# Editing a minibinder against a DUF4440 domain-containing protein

The target is a DUF4440 domain-containing protein from Actinomycetota, possibly a single domain of it.

Target sequence: MDDQRALRDLVSAADRHQSDVDEFVALHHRDAVVVNIAGRRVLGRDALRDAMTAALRSPLANVFTRLEVEDIRLVGPDVALVSCAKHVTDERAGGPALPTTGSLTFTAVREPDGWKIALAQTTPVG

Starting binder: GPMTYEERAAYARAKSPNARVVDNVPPGPKEAEARLKELADEAKPGQEVWIITYFPRRVRAAAAPYFEFLELVRGEGFFAPDLVNFRRRA

The two are predicted to dock like this:
């Protein structure tokens, strides 16, 4: 499979599974790091699972994102940088305001069963 | 679990019974300043305002022309919002 296609499929899967904890977390390396649009950080796939589970029990379950791939570059045979525009749709009844857009960068690493997200970092735009 | 909006509002009311509690400051710098100006125009001098936000530094910067910063209460957890307290300048 072409690496460009595989990495686009990884991003598409992240979009598709954003409300499915098991499927979303499985896209990540065991030691993945996530920095959210508010600058908060989780360290490791298990911590990401816990944070996502808590968020889906809160009004944040009604906040949705859509990712648009802007660039993919391989920086080694098993390492890629994937740049995305992140679009936020807030369907909550209320709650603190969120940006509608962000710049999301993935660092993806190749594992035996496919590409995995090792770092996901969102910078707010606006 | 994560602190709710009601828990944040209850904290603010306990400390400042007459304070306004707001969670709709936009995240963009210009829009946030415009919103803080609206809040300042609606507030009497000395009135406290508590803002629930994911972006306390942006809110604090936007508030500075109109409000004295009093307190930041950090939320706990990856998704918890913060609570920032201000007083309307004279």
């Amino acid at each position: 499979m072409d690496d460009q296609r595989a990495l686009r499929d990884l991003v598409s899967a992240a979009d598709r599974h954003q409300s499915d904890v098991d499927e979303f977390v499985a896209l990540h390396h065991r030691d993945a790091v996530v920095v959210n649009i508010a600058g908060r950080r989780v360290l490791g796939r298990d911590a990401l699972r816990d944070a996502m589970t808590a968020a889906l029990r809160s009004p944040l379950a009604n906040v949705f994102t859509r990712l648009e791939v802007e660039d993919i570059r391989l920086v080694g045979p098993d390492v890629a940088l994937v740049s995305c525009a992140k679009h936020v749709t807030d369907e909550r009844a209320g709650g603190p305001a969120l940006p509608t857009t962000g710049s999301l960068t993935f660092t993806a690493v190749r594992e035996p069963d496919g590409w995995k997200i090792a770092l996901a970092q969102t910078t707010p735009v606006g | 679990g994560p602190m709710t909006y009601e828990e944040r509002a209850a904290y603010a009311r306990a400390k400042s019974p007459n304070a306004r509690v707001v969670d709709n400051v936009p995240p963009g710098p210009k829009e946030a300043e415009a919103r803080l100006k609206e809040l300042a125009d609606e507030a009497k001098p000395g009135q406290e305002v508590w803002i629930i936000t994911y972006f306390p530094r942006r809110v604090r910067a936007a508030a500075a022309p109109y409000f004295e910063f009093l307190e930041l209460v950090r939320g706990e957890g990856f998704f918890a919002p913060d609570l920032v307290n201000f007083r309307r300048r004279a």

Every structure and binding effect described here is computed, and none is measured.

## Round 1: leucine in place of Pro27, tryptophan in place of Phe78

In the binder's loops, Pro27 touches target Pro99, while Phe78 lies against target Asn36, Arg40, Arg41, Val42 and Ala51. What do larger side chains do here?

Prediction: Predicted affinity rises sharply, and this design becomes the template, the base for further edits. Leu27 spans target Ala97, Leu98 and Pro99, and Trp78 trades target Arg41 for Val34. Either edit, or both, may help by burying more nonpolar surface.

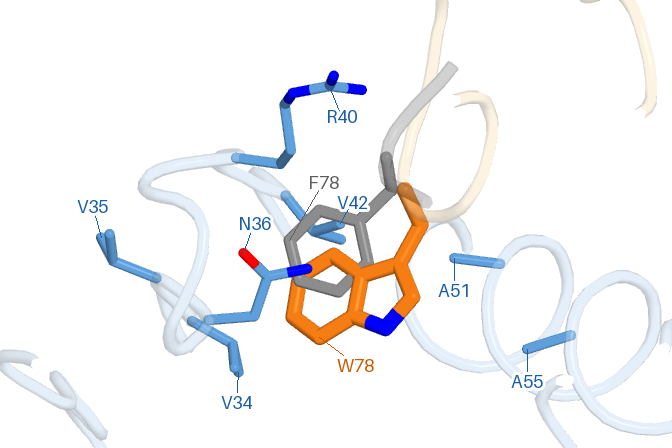
Tryptophan (orange) in place of Phe78 (gray), with target residues including Val34, Asn36 and Val42 in blue. The close-ups each come from a single predicted structure, whose polar contacts are dashed; the discussion ignores those that don't recur across predictions.

## Round 2: leucine in place of Asp23, proline in place of Leu27, phenylalanine in place of Trp78, asparagine in place of Phe79

Binder Asp23 touches target Gly95, and Phe79 meets target Ala54, Ala55 and Leu60. What if both change while the previous edits are undone?

Prediction: The design scores below the template. Asn79 hydrogen-bonds to the backbone of target Ala51, but Pro27 reaches only target Pro99. Reduced nonpolar contact may outweigh the new bond.

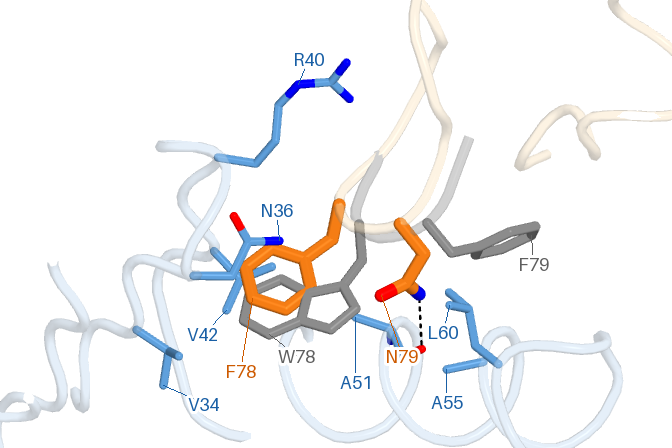
Phenylalanine in place of Trp78 and asparagine in place of Phe79, near target Val42, Ala51 and Leu60.

## Round 3: alanine in place of Tyr5, glycine in place of Phe79, tyrosine in place of Pro81

The binder's helical Tyr5 and loop Pro81 both touch target Pro96, while Phe79 leans on helical target residues. Does redistributing the rings matter?

Prediction: This design comes out ahead and becomes the template. Ala5 loses contact, Gly79 only grazes target Leu60, and Tyr81 and binder Ile52 meet target Pro96. The contacts do not clearly explain the gain, though glycine might ease the loop's turn.

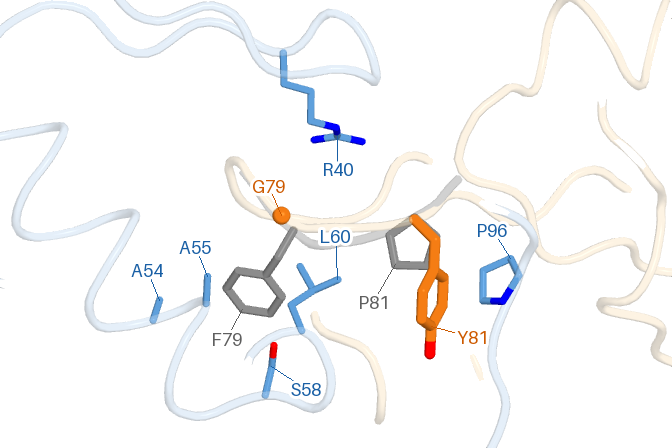
Glycine in place of Phe79 and tyrosine in place of Pro81, near target Ala55, Leu60 and Pro96.

## Round 4: tyrosine in place of Ala5, tryptophan in place of Tyr54, histidine in place of Asn85

The binder's loop residue Tyr54 touches target Ala38, Pro96 and Leu98, whereas Ala5 and Asn85 have no stable partner. How does added bulk fare?

Prediction: Predicted affinity falls steeply. Trp54 adds target Leu60 and Arg92, and Tyr5 regains target Pro96 as binder Ile52 loses it. Crowding there is possible, but the cause is unclear.

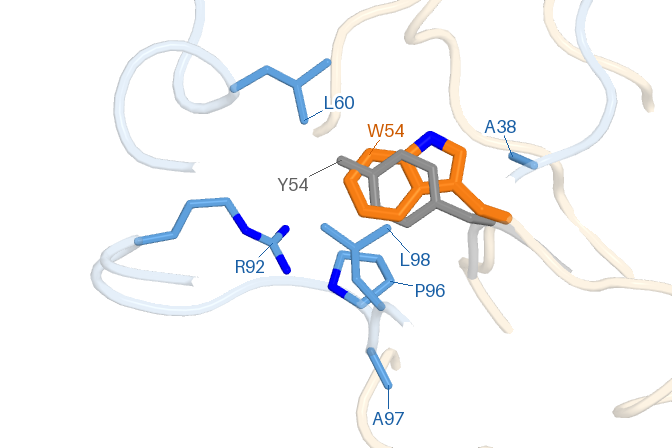
Tryptophan in place of Tyr54, near target Ala38, Leu60, Arg92 and Pro96.

## Round 5: phenylalanine in place of Tyr81, asparagine in place of Asp82

Tyr81 rests on target Pro96, and Asp82, on a binder strand, forms a salt bridge with target Arg40. What follows from removing a hydroxyl and a charge?

Prediction: Predicted affinity is lower. Phe81 keeps the proline contact, while Asn82 offers the arginine only a hydrogen bond. Losing the charge pair is the likelier cost.

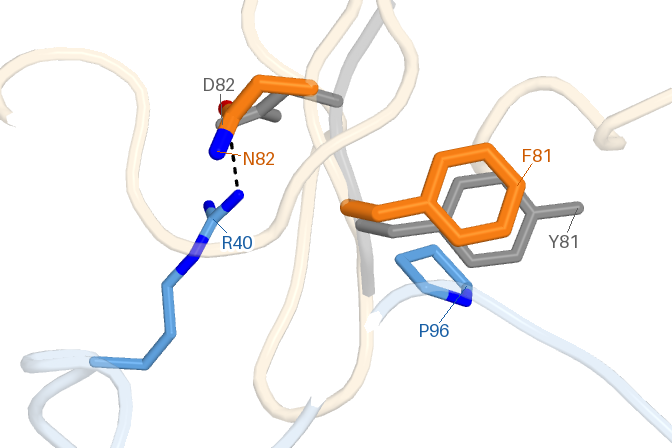
Phenylalanine in place of Tyr81 and asparagine in place of Asp82, beside target Arg40 and Pro96.

## Round 6: proline in place of Leu27, leucine in place of Tyr54, glutamate in place of Arg74, phenylalanine in place of Trp78

The binder's loop residue Arg74 sits near the like-charged target Arg40. Leu27 and Tyr54 share target Leu98, and Trp78 covers the target's strands. What does charge reversal do alongside smaller side chains?

Prediction: The design scores far below the template, with no reliable bound arrangement. Shrinking several nonpolar anchors may be responsible.

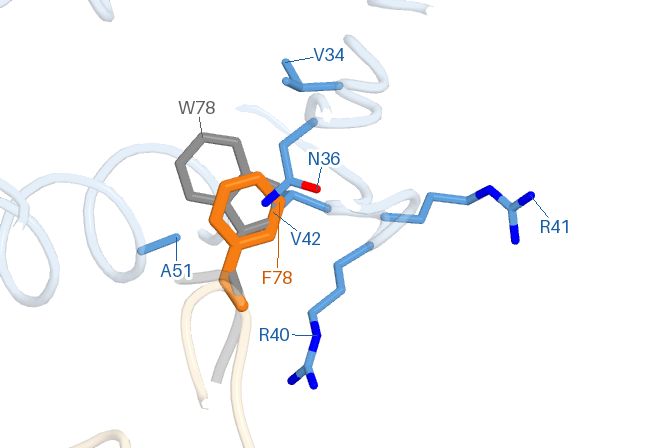
Phenylalanine in place of Trp78, with target Asn36, Arg40 and Val42.

## Round 7: tryptophan in place of Tyr54, lysine in place of Arg74, alanine in place of Gly75, tyrosine in place of Trp78

Gly75's backbone hydrogen-bonds to target Arg40, which Arg74 and Trp78 also adjoin, and Tyr54 touches target Ala38. Are chemically similar residues interchangeable here?

Prediction: The variant comes out far behind, and its placement is too uncertain to read contacts. Alanine may restrict the loop, or tyrosine may fill Trp78's site poorly.

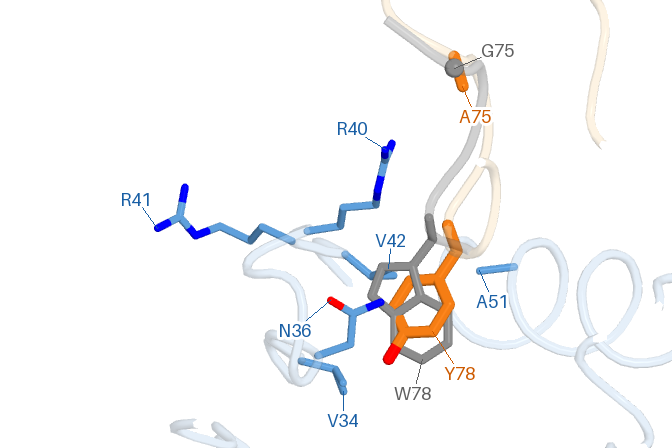
Tyrosine in place of Trp78 and alanine in place of Gly75, with target Asn36 and Arg40.

## Round 8: leucine in place of Phe55, asparagine in place of Gly79

Phe55, in a binder loop, bridges target Ala38 and Pro99, while Gly79 skims target Leu60. How does a nonaromatic side chain serve at 55?

Prediction: Predicted affinity is much lower. Leu55 keeps both partners and adds target Pro124, and Asn79 meets target Ala55 and Leu60. These contacts leave the loss unexplained, though a flat ring may fit proline better.

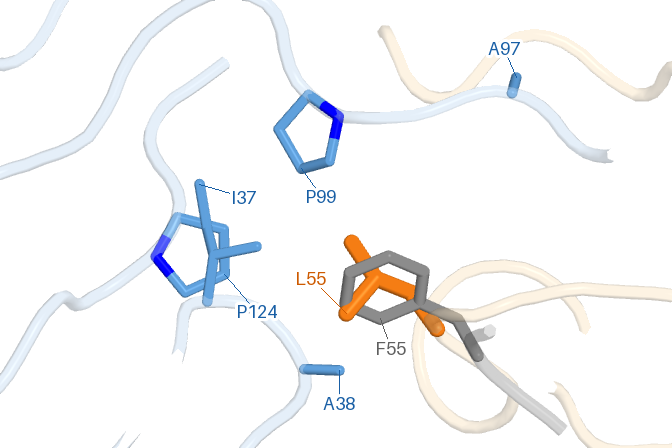
Leucine in place of Phe55, near target Ala38, Pro99 and Pro124.

## Round 9: tryptophan in place of Phe55, asparagine in place of Arg74

What if the ring against target Ala38 and Pro99 grows instead, and the positive charge near target Arg40 disappears?

Prediction: The pair scores far below the template, and no dependable complex emerges. Tryptophan may be too large, or Arg74 may support the binder's loop.

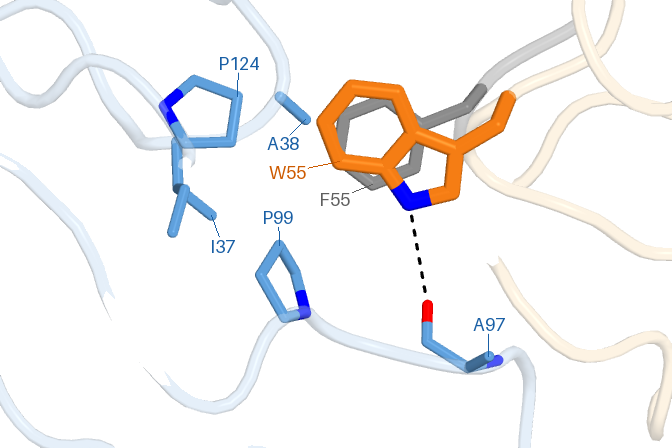
Tryptophan in place of Phe55, with target Ala38 and Pro99.

## Round 10: phenylalanine in place of Ile52, tyrosine in place of Phe55, valine in place of Arg58, threonine in place of Ala80

Ile52 and Phe55 touch target Pro96 and Pro99, respectively. Arg58 hydrogen-bonds to target Gly126, and Ala80's backbone to target Arg40. How do these scattered edits add up?

Prediction: Predicted affinity falls a long way. Tyr55 gains a hydrogen bond to target Ile37, but Phe52 scarcely reaches its proline and Val58 loses contact. Thr80 keeps its bond to target Arg40, while binder Gly77 loses its own. Several losses probably combine.

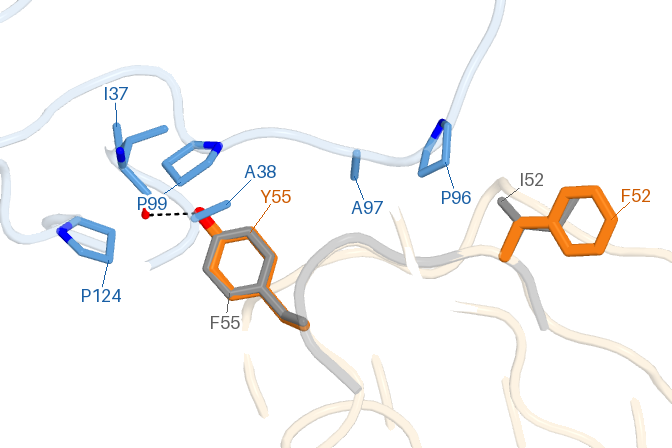
Tyrosine in place of Phe55 and phenylalanine in place of Ile52, near target Ile37, Pro96 and Pro99.

## Round 11: methionine in place of Arg74, glycine in place of Ala80

Target Arg40 faces Arg74's charge and bonds to Ala80's backbone. What happens with a neutral residue and a more flexible loop?

Prediction: The design comes out far behind. Met74 makes no lasting contact and Gly80 keeps its bond, but binder Gly75 releases target Arg40. A looser loop may cost more than relieving repulsion gains.

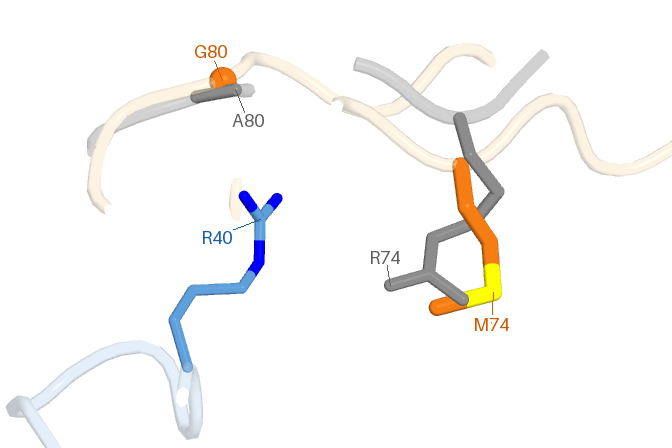
Glycine in place of Ala80 and methionine in place of Arg74, around target Arg40.

## Round 12: arginine in place of Asp23, glutamate in place of Gly79

Asp23 brushes target Gly95 through Ala97, and Gly79 hardly reaches target Leu60. Do new charges suit these margins?

Prediction: Predicted affinity falls. Arg23 stays peripheral, Glu79 meets target Ala55, and binder Ala80 loses its bond to target Arg40. Glutamate may disturb the loop without finding a charged partner.

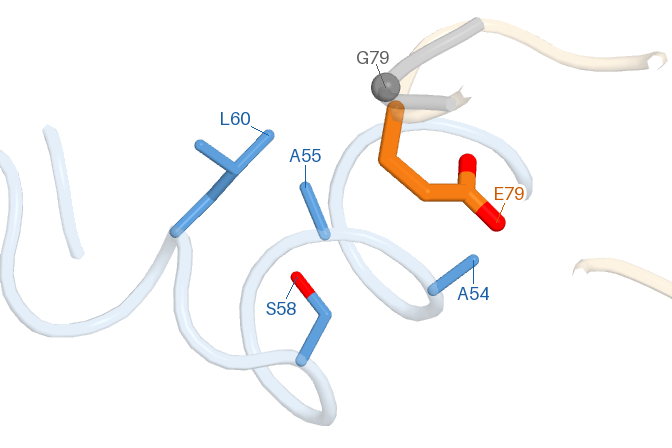
Glutamate in place of Gly79, near target Ala55 and Leu60.

## Round 13: phenylalanine in place of Leu27, leucine in place of both Tyr54 and Phe55

These binder residues line the target loop from Pro96 to Pro99. Does it matter where the rings sit?

Prediction: The variant scores far below the template. Phe27 keeps the same partners, but Leu54 loses target Pro96, and Leu55 leaves target Ala38 and Pro99 for Pro124. This suggests that the target's loop prolines favor rings at binder positions 54 and 55.

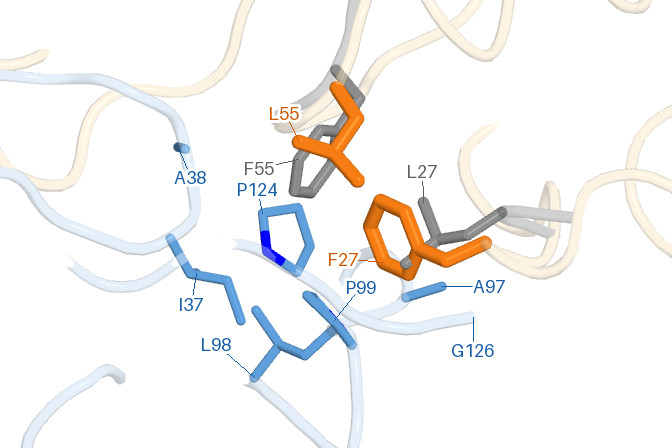
Phenylalanine in place of Leu27 and leucine in place of Phe55, near target Leu98, Pro99 and Pro124.

## Round 14: valine in place of Asp23, proline in place of Leu27, methionine in place of Tyr54, phenylalanine in place of Trp78

Asp23, Leu27 and Tyr54 border that same target loop, and Trp78 lies over target Asn36 and Val42. How does an entirely nonpolar set compare?

Prediction: Predicted affinity is far lower, and the binder's position is unresolved. Side-chain shape probably matters beyond hydrophobicity alone.

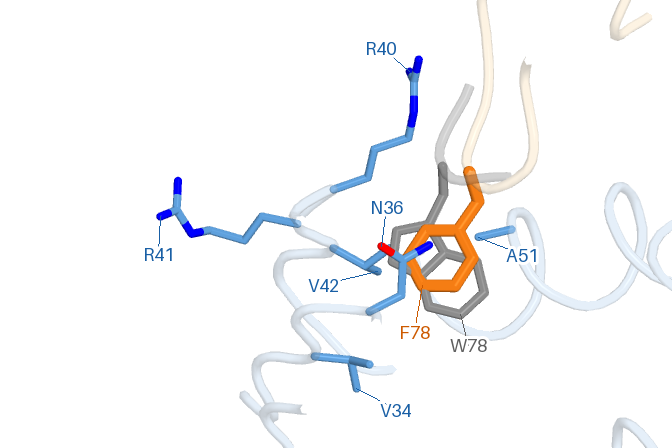
Phenylalanine in place of Trp78, with target Val34, Val42 and Ala51.

## Round 15: leucine in place of Asp23, serine in place of Thr53, phenylalanine in place of Trp78

Asp23 and Thr53 only graze target Pro96, while Trp78 hydrogen-bonds to the backbone of target Arg40. How does the smaller ring fare with Leu27 retained?

Prediction: The design comes out behind. Leu23 and Ser53 remain marginal. Phe78 covers similar ground but lacks that hydrogen bond, which suggests a role for tryptophan's ring NH.

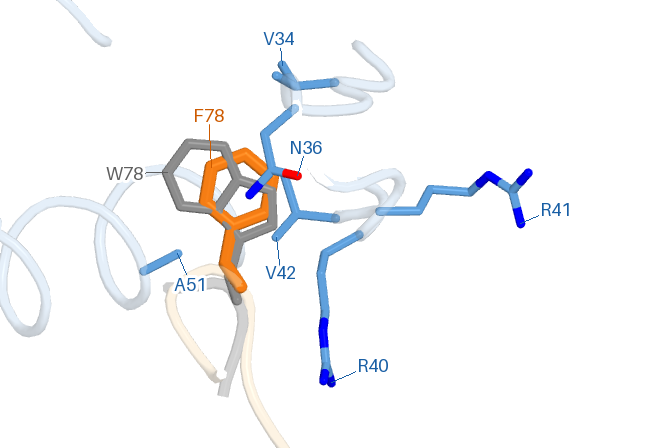
Phenylalanine in place of Trp78, against target Asn36, Arg40 and Val42.

## Round 16: leucine in place of Asp23, valine in place of Leu27, tyrosine in place of Phe55, proline in place of Arg74

Asp23 skims target Gly95, Leu27 and Phe55 share target Pro99, and Arg74 neighbors target Arg40. What comes of editing both regions together?

Prediction: Predicted affinity falls sharply, with no trustworthy placement to inspect. Proline might distort the binder loop that holds target Arg40, but no edit can be singled out.

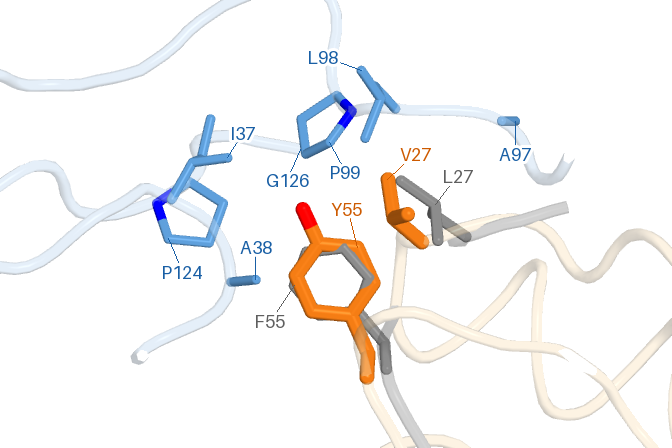
Tyrosine in place of Phe55 and valine in place of Leu27, with target Ala38, Leu98 and Pro99.

## Round 17: threonine in place of Asp23, proline in place of Leu27, glutamate in place of Arg74

Asp23 brushes target Ala97, and Leu27 covers target Ala97 through Pro99. What if both change as the charge beside target Arg40 flips?

Prediction: The design scores below the template. Thr23 forms a backbone hydrogen bond with target Ala97, but Pro27 loses that residue, Glu74 finds no stable partner, and binder Arg58 releases target Gly126. The lost contacts may dominate.

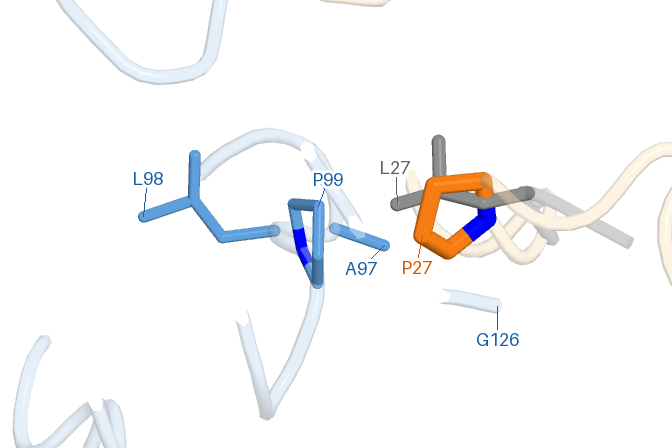
Proline in place of Leu27, near target Ala97, Leu98 and Pro99.

## Round 18: glutamate in place of Arg8, tryptophan in place of Tyr54, histidine in place of Gly79, proline in place of Tyr81

The binder's helical Arg8 has no lasting target contact, Tyr54 and Tyr81 share target Pro96, and Gly79 grazes target Leu60. How does tryptophan at 54 fare in this company?

Prediction: Predicted affinity is higher, and all four edits enter the template. Trp54 adds target Arg40 and Leu60, His79 meets target Ala54 and Ala55, and Pro81 keeps target Pro96. Glu8 stays off the interface, and binder Arg74 no longer crowds target Arg40. Broader packing may help, but rounds 4 and 7 suggest that any benefit from Trp54 depends on the accompanying edits.

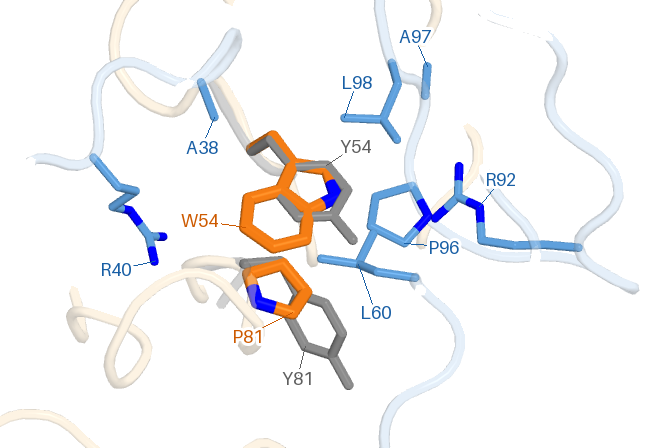
Tryptophan in place of Tyr54 and proline in place of Tyr81, near target Arg40, Leu60 and Pro96.

## Round 19: proline in place of Leu27, leucine in place of Trp54, phenylalanine in place of Trp78, asparagine in place of His79

Leu27 and Trp54 hold the target loop around Leu98, Trp78 reaches from target Val34 to Leu48, and His79 touches target Ala54 and Ala55. What if all four shrink?

Prediction: The variant comes out far behind. Pro27 loses target Ala97, Leu54 loses target Arg40, Leu60 and Pro96, and Phe78 loses target Val34 and Leu48. Asn79's new hydrogen bond to target Ala51 apparently cannot compensate.

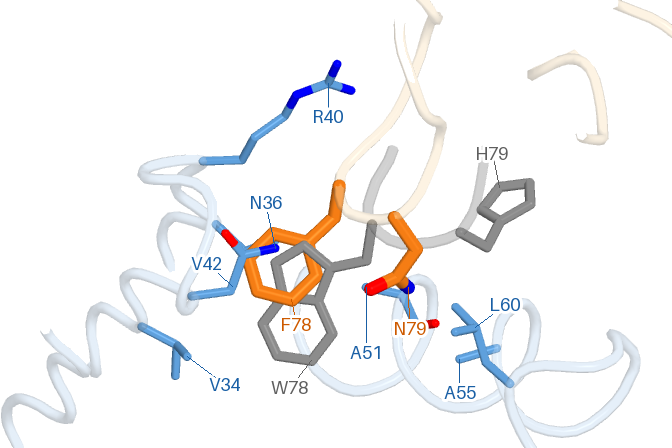
Phenylalanine in place of Trp78 and asparagine in place of His79, near target Val42, Ala51 and Leu60.

## What the predictions favor

The best design comes from round 18, with predicted affinity far higher than at the start. It carries Ala5, Glu8, Leu27, Trp54, Trp78 and His79, with position 81 back at proline.

Final binder: GPMTAEEEAAYARAKSPNARVVDNVPLGPKEAEARLKELADEAKPGQEVWIITWFPRRVRAAAAPYFEFLELVRGEGWHAPDLVNFRRRA

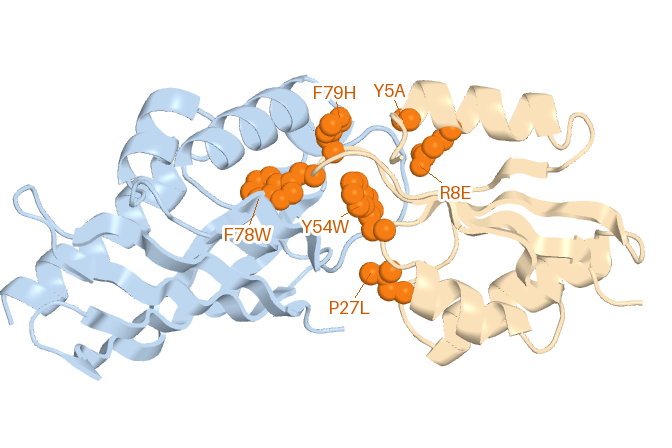
The final complex, with the target pale blue, the binder pale orange and side chains that differ from the start as orange spheres.

Every round combines edits, so single-residue preferences remain inferences. Along the target's Pro96 to Pro99 loop, the predictions favor nonpolar cover from the binder: leucine at 27, isoleucine at 52, an aromatic ring at 54, phenylalanine at 55, and proline or tyrosine at 81. Between the target's strands and helix they favor tryptophan at binder position 78, which offers both a broad surface and a hydrogen bond donor. Position 79 accommodates glycine or histidine.

Target Arg40 is the polar center, held by a salt bridge from binder Asp82 and by the backbones of binder Gly75, Gly77 and Ala80. Binder Arg58 adds a hydrogen bond to target Gly126.

The predictions disfavor designs that shrink the binder's nonpolar anchors, replace Phe55, neutralize Asp82 or disturb the loop around target Arg40. They also favor keeping binder Arg74: despite its like charge, every design that replaces it scores below its template.